Shaping a nanobody against a bacterial antibiotic biosynthesis monooxygenase

A tyrosine in a helix near the N-terminus is the landmark of this site on a bacterial antibiotic biosynthesis monooxygenase. The site also takes in a beta strand, further helical surface and a loop bearing an aspartate.

Target sequence: MDQHTTYLQQLQHNGGPVVLINQFDVAPEDAERFLDASADDAGFMRQQPGCISTQLHRGTAGSSTFVNVAVWESARGLGDAFRSPEFRTRTAQYPDSTVASPHVFEKVAVPGVCVA

Starting nanobody (VHH): EVQLVESGGGVVQPGGSLRLSCAASGFTFSRLNMYWYRQAAGIERELIAAINTGGSTIYVDSVKGRFTISRDNSENTMYLQMNSLRAEDTGLYYCARPLINIADIRNLIGITYSWGQGTLVTVSS

Predicted starting complex, target first:
Amino acid sequence: MDQHTTYLQQLQHNGGPVVLINQFDVAPEDAERFLDASADDAGFMRQQPGCISTQLHRGTAGSSTFVNVAVWESARGLGDAFRSPEFRTRTAQYPDSTVASPHVFEKVAVPGVCVA
Amino acid sequence: EVQLVESGGGVVQPGGSLRLSCAASGFTFSRLNMYWYRQAAGIERELIAAINTGGSTIYVDSVKGRFTISRDNSENTMYLQMNSLRAEDTGLYYCARPLINIADIRNLIGITYSWGQGTLVTVSS
Repeated sequence: MDQHTTYLQQLQHNGGPVVLINQFDVAPEDAERFLDASADDAGFMRQQPGCISTQLHRGTAGSSTFVNVAVWESARGLGDAFRSPEFRTRTAQYPDSTVASPHVFEKVAVPGVCVA
Repeated sequence: EVQLVESGGGVVQPGGSLRLSCAASGFTFSRLNMYWYRQAAGIERELIAAINTGGSTIYVDSVKGRFTISRDNSENTMYLQMNSLRAEDTGLYYCARPLINIADIRNLIGITYSWGQGTLVTVSS
């Protein structure tokens, strides 16, 4: 991923809101099991302090690549959720073929195009 | 059933060497990052080294230059070569696999592991 910035450093970001983008690569035969695990996980995350929204996306054309986009009030709240026992227990539900690539972003404004 | 079996521990004098092995079964070894942790008496388990699926490695500062992690995917085995051993290296050494694989091996946040039973390393004069 990014050679100069670690996920731990990103979780120490001061301020908010932040956007978590988490890409998942899954073997095609495991897609349904992945969806079941992610639904349970999302239900938990939505209830955590500071979670504003979460949306899972599936790659088109029958892809077994997924991207979750979640908005959090702060990186701290996101980090607390990732460290919680409830999240850690849920990781057992994901298929063994699952590879996660999380990264934390802040929105960037482009005048005339989008707001931060 | 996921099984991780460590071996190769023993008693060694300071400056000595040991090679630990972790034999893995019950999962697709070649698709997962693999980790060595150690635990000294009265202390939490601490990461020592990790190796990703492509062979890239990380080490904690206290073992860099002395320890080498490696893997043999055809034998479903991970190794830890420990050289220039010191008294503070004494402890129980654990092999671990993650429950969900994280692409960036430097990311340790929120990882839950399956653990082996551990192999004891004692460094004493």

Every structure and binding effect here is computed, not measured. Residues are numbered sequentially along each chain, with no antibody scheme. Each trial makes one or more replacements in the incumbent, the best binder so far.

Q: Trial 1 makes N101L in CDR3. Binder Asn101 rests against target Val99 and shares a backbone hydrogen bond with target Ala100. What is the impact on binding strength?

A: Predicted strength decreases sharply, and the starting design remains the incumbent. Leucine keeps both contacts, but the binder shifts and its Arg97 loses a salt bridge to target Asp96. The local contacts do not explain the drop, though the position may prefer a neutral polar side chain.

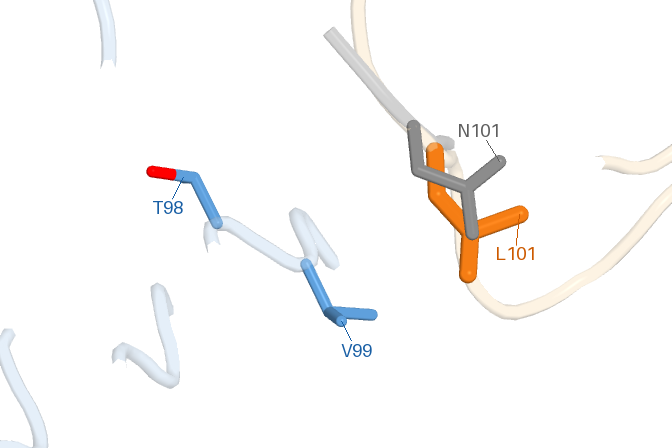
N101L beside target Thr98 and Val99, with the old side chain gray, the new one orange and target residues blue. These views use one predicted model apiece and draw its polar contacts as dashes; the text follows the consensus of the predictions, so the two can differ.

Q: Trial 2 pairs I100P with I102R in CDR3. Binder Ile100 nestles against target Thr91, Tyr94 and Thr98, while binder Ile102 only grazes target Ala100 and Pro102. What is the verdict?

A: Strongly detrimental in the prediction, so neither is kept. No reliable bound arrangement emerges, and this trial alone cannot divide the blame.

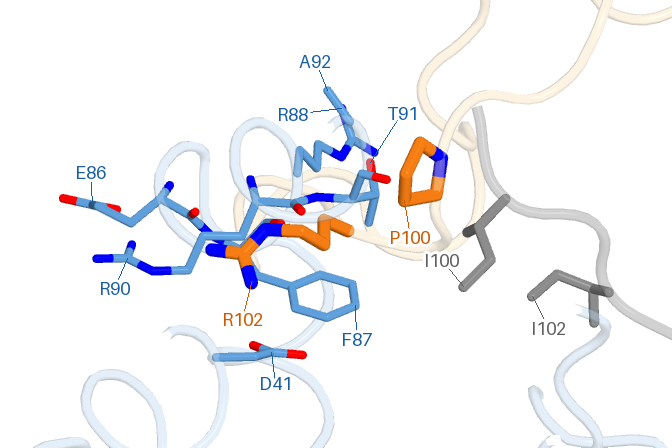
I100P and I102R laid onto the incumbent's pose, near target Phe87, Arg88 and Thr91.

Q: Trial 3 makes I111Y in CDR3, where binder Ile111 just brushes target Arg88. How would this change the interaction?

A: It is predicted to change little, and the incumbent stays. The tyrosine reaches target Phe82, Phe87 and Thr91, and some contacts form elsewhere. However, binder Ile109 leaves target Leu11 and Arg83, and binder Thr112 loses its hydrogen bond to the target's Arg88 backbone. Gains and losses plausibly cancel.

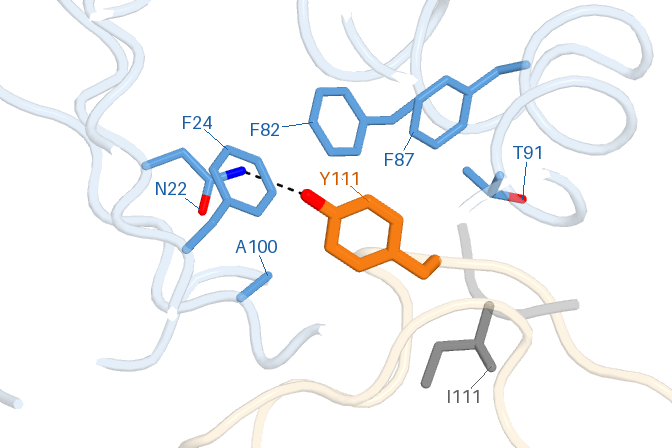
I111Y with target Phe82, Phe87 and Thr91.

Q: Trial 4 makes I100P alone, replacing the side chain that meets target Thr91, Tyr94 and Thr98. Which direction does binding move?

A: Steeply downward, as computed, so isoleucine stays. Again no dependable pose is found, which shows that proline can do this without I102R. Its ring restricts the backbone and removes an amide hydrogen, probably distorting the loop as well as sacrificing isoleucine's packing.

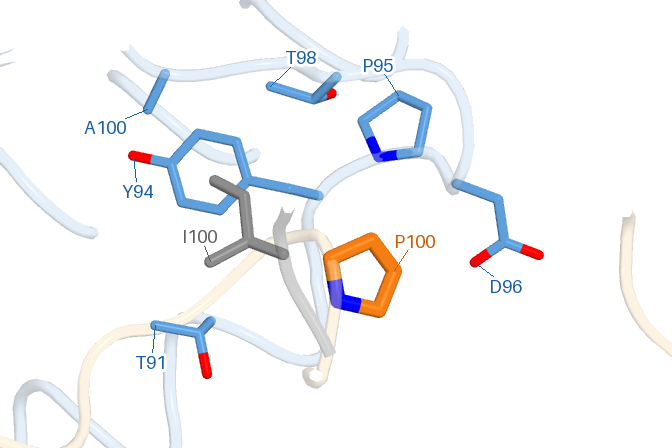
I100P laid onto the incumbent's pose, near target Thr91, Tyr94 and Thr98.

Q: Trial 5 makes Y113F in CDR3, where binder Tyr113 has no lasting contact with the target. Does this alter how well the binder holds on?

A: Yes, the predicted hold becomes firmer, and Y113F joins the incumbent. Phenylalanine has no consistent target contact in this design either, but the backbone of binder Ile111 gains a hydrogen bond to target Arg88. Removing the hydroxyl may help indirectly, by letting the loop settle differently.

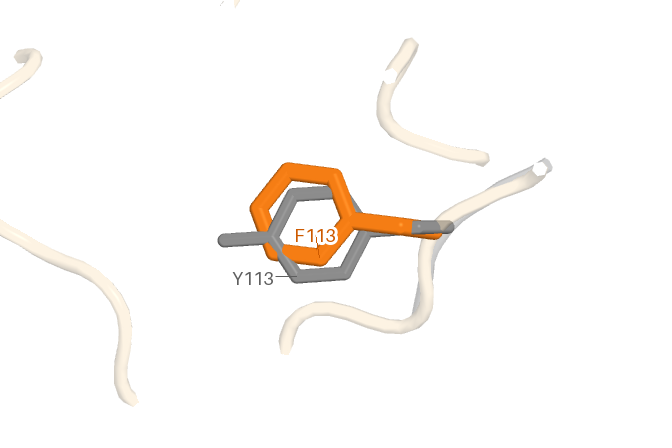
Y113F, with no target residue near enough to be drawn.

Q: Trial 6 makes N101Q, lengthening the binder residue that touches target Val99 and pairs with the backbone of target Ala100. What is it likely to do to binding?

A: It is predicted to enhance it, and N101Q is carried forward. Both contacts persist as the binder repositions. Binder Leu99 now meets target Arg88, and binder Asn107 lies against target Pro102 and hydrogen-bonds to its backbone. The salt bridge to target Asp96 goes, along with contacts to target Met1 and Ser97, so that bridge seems dispensable. A longer neutral amide may allow a better seating of the loop.

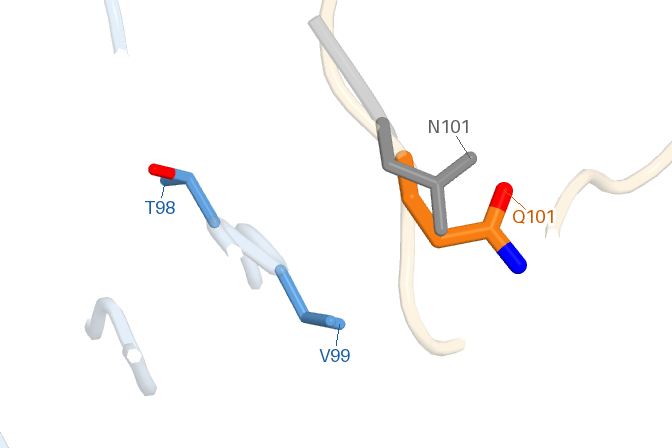
N101Q beside target Thr98 and Val99.

Q: Trial 7 makes I100H at the binder position lying against target Thr91, Tyr94 and Thr98. What is the impact on binding strength?

A: Computed strength decreases greatly, and the incumbent stands. Histidine retains target Thr91 and Tyr94 but misses Thr98. The binder moves, restoring the salt bridge while drawing its Leu99 off target Arg88 and Thr91. A flat, polar ring probably fits this patch less well than a branched hydrocarbon.

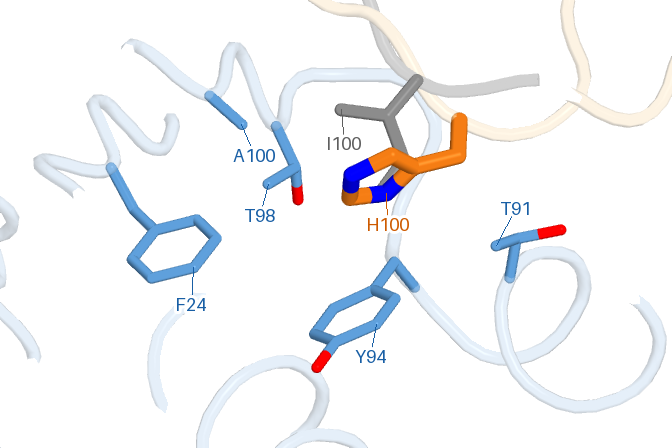
I100H among target Thr91, Tyr94 and Thr98.

Q: Trial 8 makes Q101D. Binder Gln101 contacts target Val99 and the backbone of target Ala100. What is the verdict?

A: Highly detrimental, as modelled, so glutamine remains. Aspartate keeps those contacts and adds a backbone hydrogen bond with target Thr98. Yet the pose changes, binder Leu99 and Ile100 both leave target Thr91, and Leu99 also leaves target Arg88. A charge beside a valine may be costly, and the extra bond apparently cannot repay the lost packing.

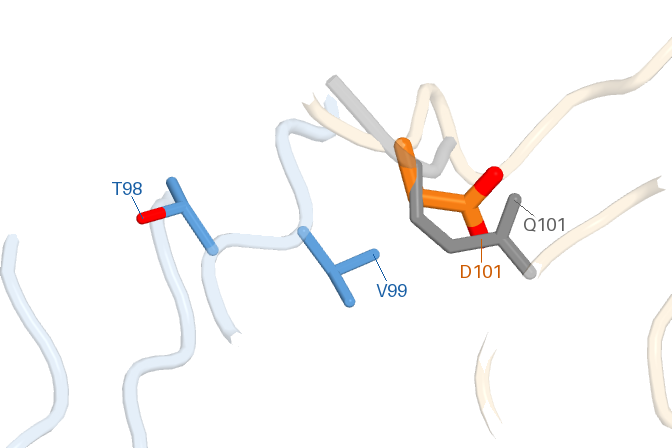
Q101D beside target Thr98 and Val99.

Q: Trial 9 combines R31Y in CDR1 with A103H in CDR3. Binder Arg31 skims target Asp96 and Ser97, and binder Ala103 shares a backbone hydrogen bond with target Ala100. How would the pair change the interaction?

A: It is predicted to weaken it severely, and both are dropped. The tyrosine settles against target Asp96 and Ser97, while the histidine keeps the backbone bond and reaches target Met1 and Val99. The binder shifts, giving up packing on target Arg88 and Thr98 and the hydrogen bond to target Pro102. Bulk beside the strand could be responsible, but the two effects are not separated.

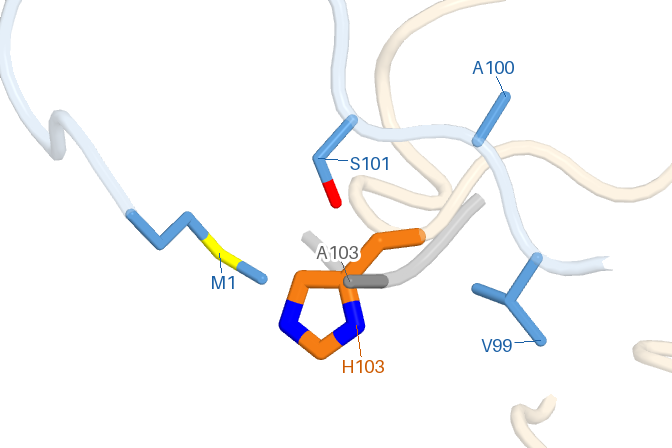
A103H with target Met1, Val99, Ala100 and Ser101.

Q: Trial 10 makes A103I, at the binder alanine whose backbone pairs with target Ala100. Which direction does binding move?

A: Far downward in the prediction, so alanine stays. Isoleucine preserves the bond and touches target Val99 and Ser101. In the altered pose, however, binder Leu99 leaves target Arg88 and Thr91, and binder Asn107 loses its bond to target Pro102. Both larger residues tried here accompany a displaced binder, suggesting that there is room for only a small one.

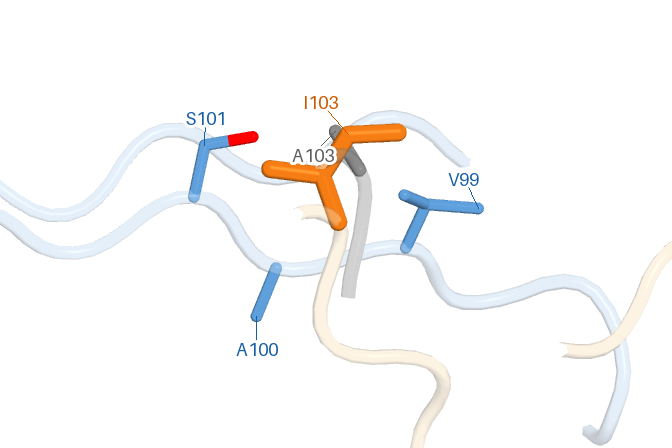
A103I beside target Val99, Ala100 and Ser101.

Q: Trial 11 makes N52D in CDR2, where binder Asn52 makes no persistent target contact. Does this alter the binder's hold?

A: No, the predicted hold is essentially unaffected, and the incumbent is retained. Aspartate also finds no regular partner on the target, so its charge presumably has little to act on.

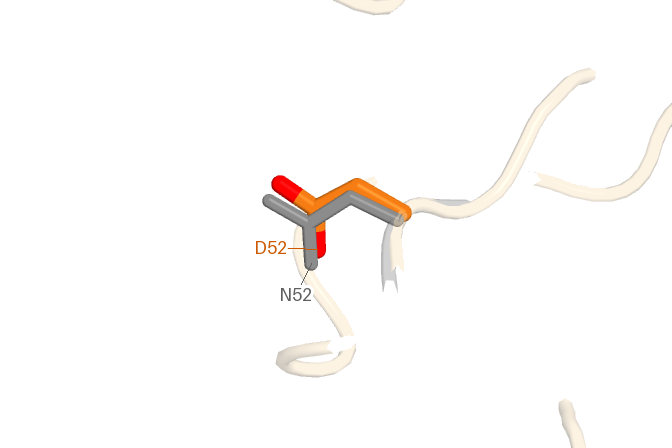
N52D, with no target residue close enough to show.

Q: Trial 12 joins R106S and I109F in CDR3. Binder Arg106 shares a backbone hydrogen bond with target Tyr7, and binder Ile109 sits among target Tyr7, Phe82, Pro102, His103 and Val104. What are they likely to do to binding?

A: They are expected to diminish it, and neither is adopted. Serine has no stable contact. Phenylalanine gives up target His103 but reaches target Leu11, Leu20 and Leu78, while binder Leu108 leaves target Leu8. Losing the bond to target Tyr7 may outweigh the added hydrophobic contact, although either replacement could be at fault.

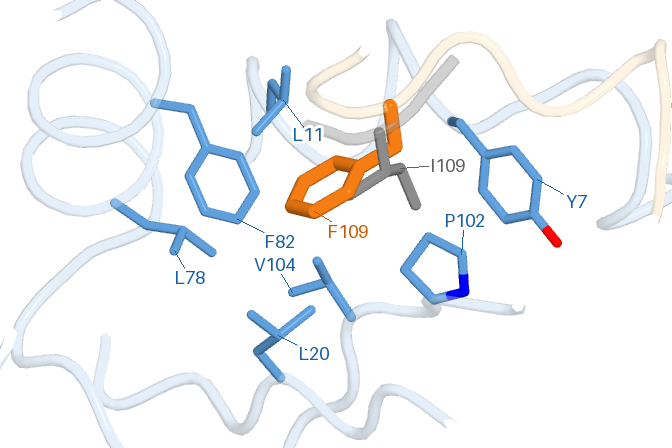
I109F among target Tyr7, Leu11, Leu20, Leu78 and Phe82.

Q: Trial 13 makes D104Q and L108I in CDR3. Binder Asp104 lightly touches target Tyr7, and binder Leu108 leans on target Leu8. What is the impact on binding strength?

A: Modelled strength decreases steeply, leaving the incumbent in place. Glutamine finds target Met1, but the new isoleucine has no steady partner. As the binder moves, its Ile109 slides from target Phe82 and Pro102 to Leu8. Leaving that hydrophobic patch is a plausible cost, which cannot be assigned to one replacement.

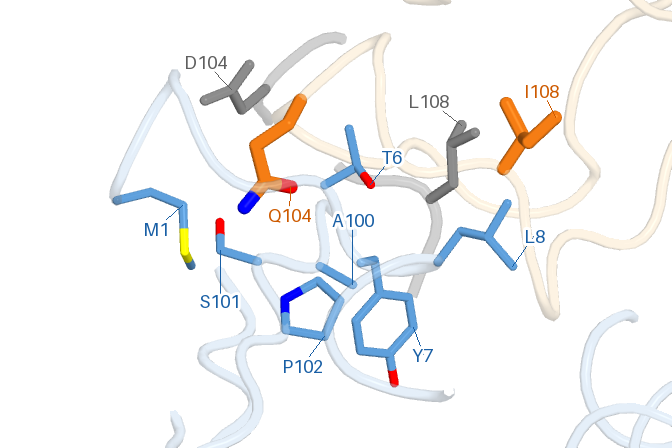
D104Q and L108I with target Met1, Tyr7, Leu8 and Pro102.

Q: Trial 14 makes I100T, again at the binder isoleucine that touches target Thr91, Tyr94 and Thr98. What is the verdict?

A: Very detrimental by computation, and isoleucine is kept. Threonine contacts and hydrogen-bonds to target Thr91 but no longer reaches Tyr94 or Thr98. The binder also shifts, and its Leu99 loses target Arg88 and Thr91. Taken with proline and histidine, this suggests that the position needs isoleucine's shape and nonpolar reach.

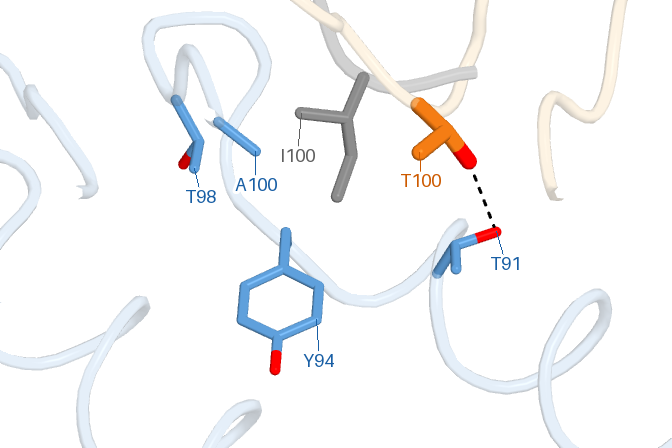
I100T among target Thr91, Tyr94 and Thr98.

Q: Trial 15 combines L32W in CDR1 with I111V in CDR3. Neither binder residue has a lasting target contact in the incumbent. How would the pair change the interaction?

A: It is predicted to strengthen it, and both enter the incumbent. Tryptophan lies against target Asp96, valine makes no regular contact, and binder Asp104 gains a hydrogen bond to target Tyr7. The large ring may span a gap that leucine cannot, but the smaller valine could also help CDR3 settle, so neither earns sole credit.

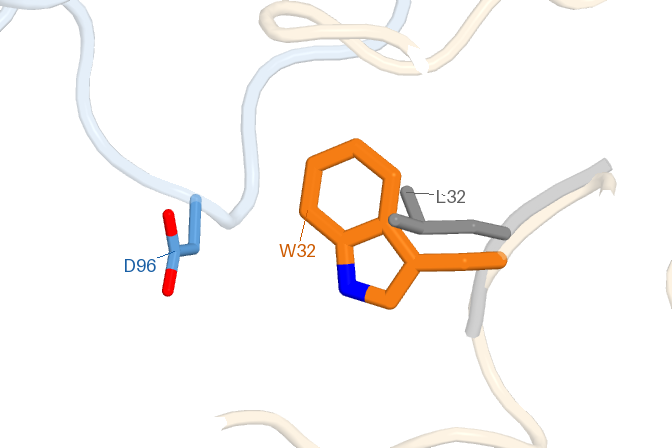
L32W beside target Asp96.

The best design overall carries L32W, N101Q, I111V and Y113F. Its predicted binding is far better than that of the start, and its interface is modelled with confidence.

Final sequence: EVQLVESGGGVVQPGGSLRLSCAASGFTFSRWNMYWYRQAAGIERELIAAINTGGSTIYVDSVKGRFTISRDNSENTMYLQMNSLRAEDTGLYYCARPLIQIADIRNLIGVTFSWGQGTLVTVSS

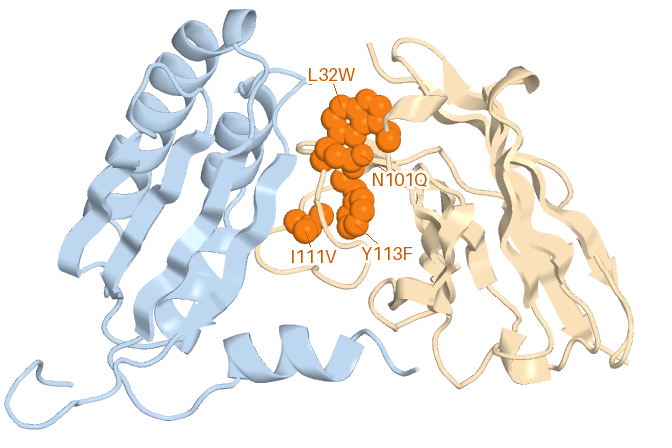
The whole final complex, with the target pale blue, the binder pale orange and side chains that differ from the start as orange spheres.

The predictions favor a binder whose CDR3 pairs its backbone, at positions 101 and 103, with target Thr98 and Ala100. Glutamine does best among the residues tried at binder position 101, and a small alanine suits 103. Hydrophobic side chains flank this pairing: binder Leu99 on target Arg88, Thr91 and Ala92, binder Ile100 on target Thr91, Tyr94 and Thr98, and binder Ile109 among target Tyr7, Phe82 and Pro102. Binder Asp104, Arg106 and Asn107 gather around target Tyr7, with Asn107 also bonding to the backbone of target Pro102. Phenylalanine is favored at binder position 113, as is Trp32 together with Val111.

The predictions disfavor proline or the polar residues tried at binder position 100, leucine or aspartate at 101, and bulk at 103. On this target, an added hydrogen bond or a recovered salt bridge appears to be a poor trade for dislodging the loop's hydrophobic packing.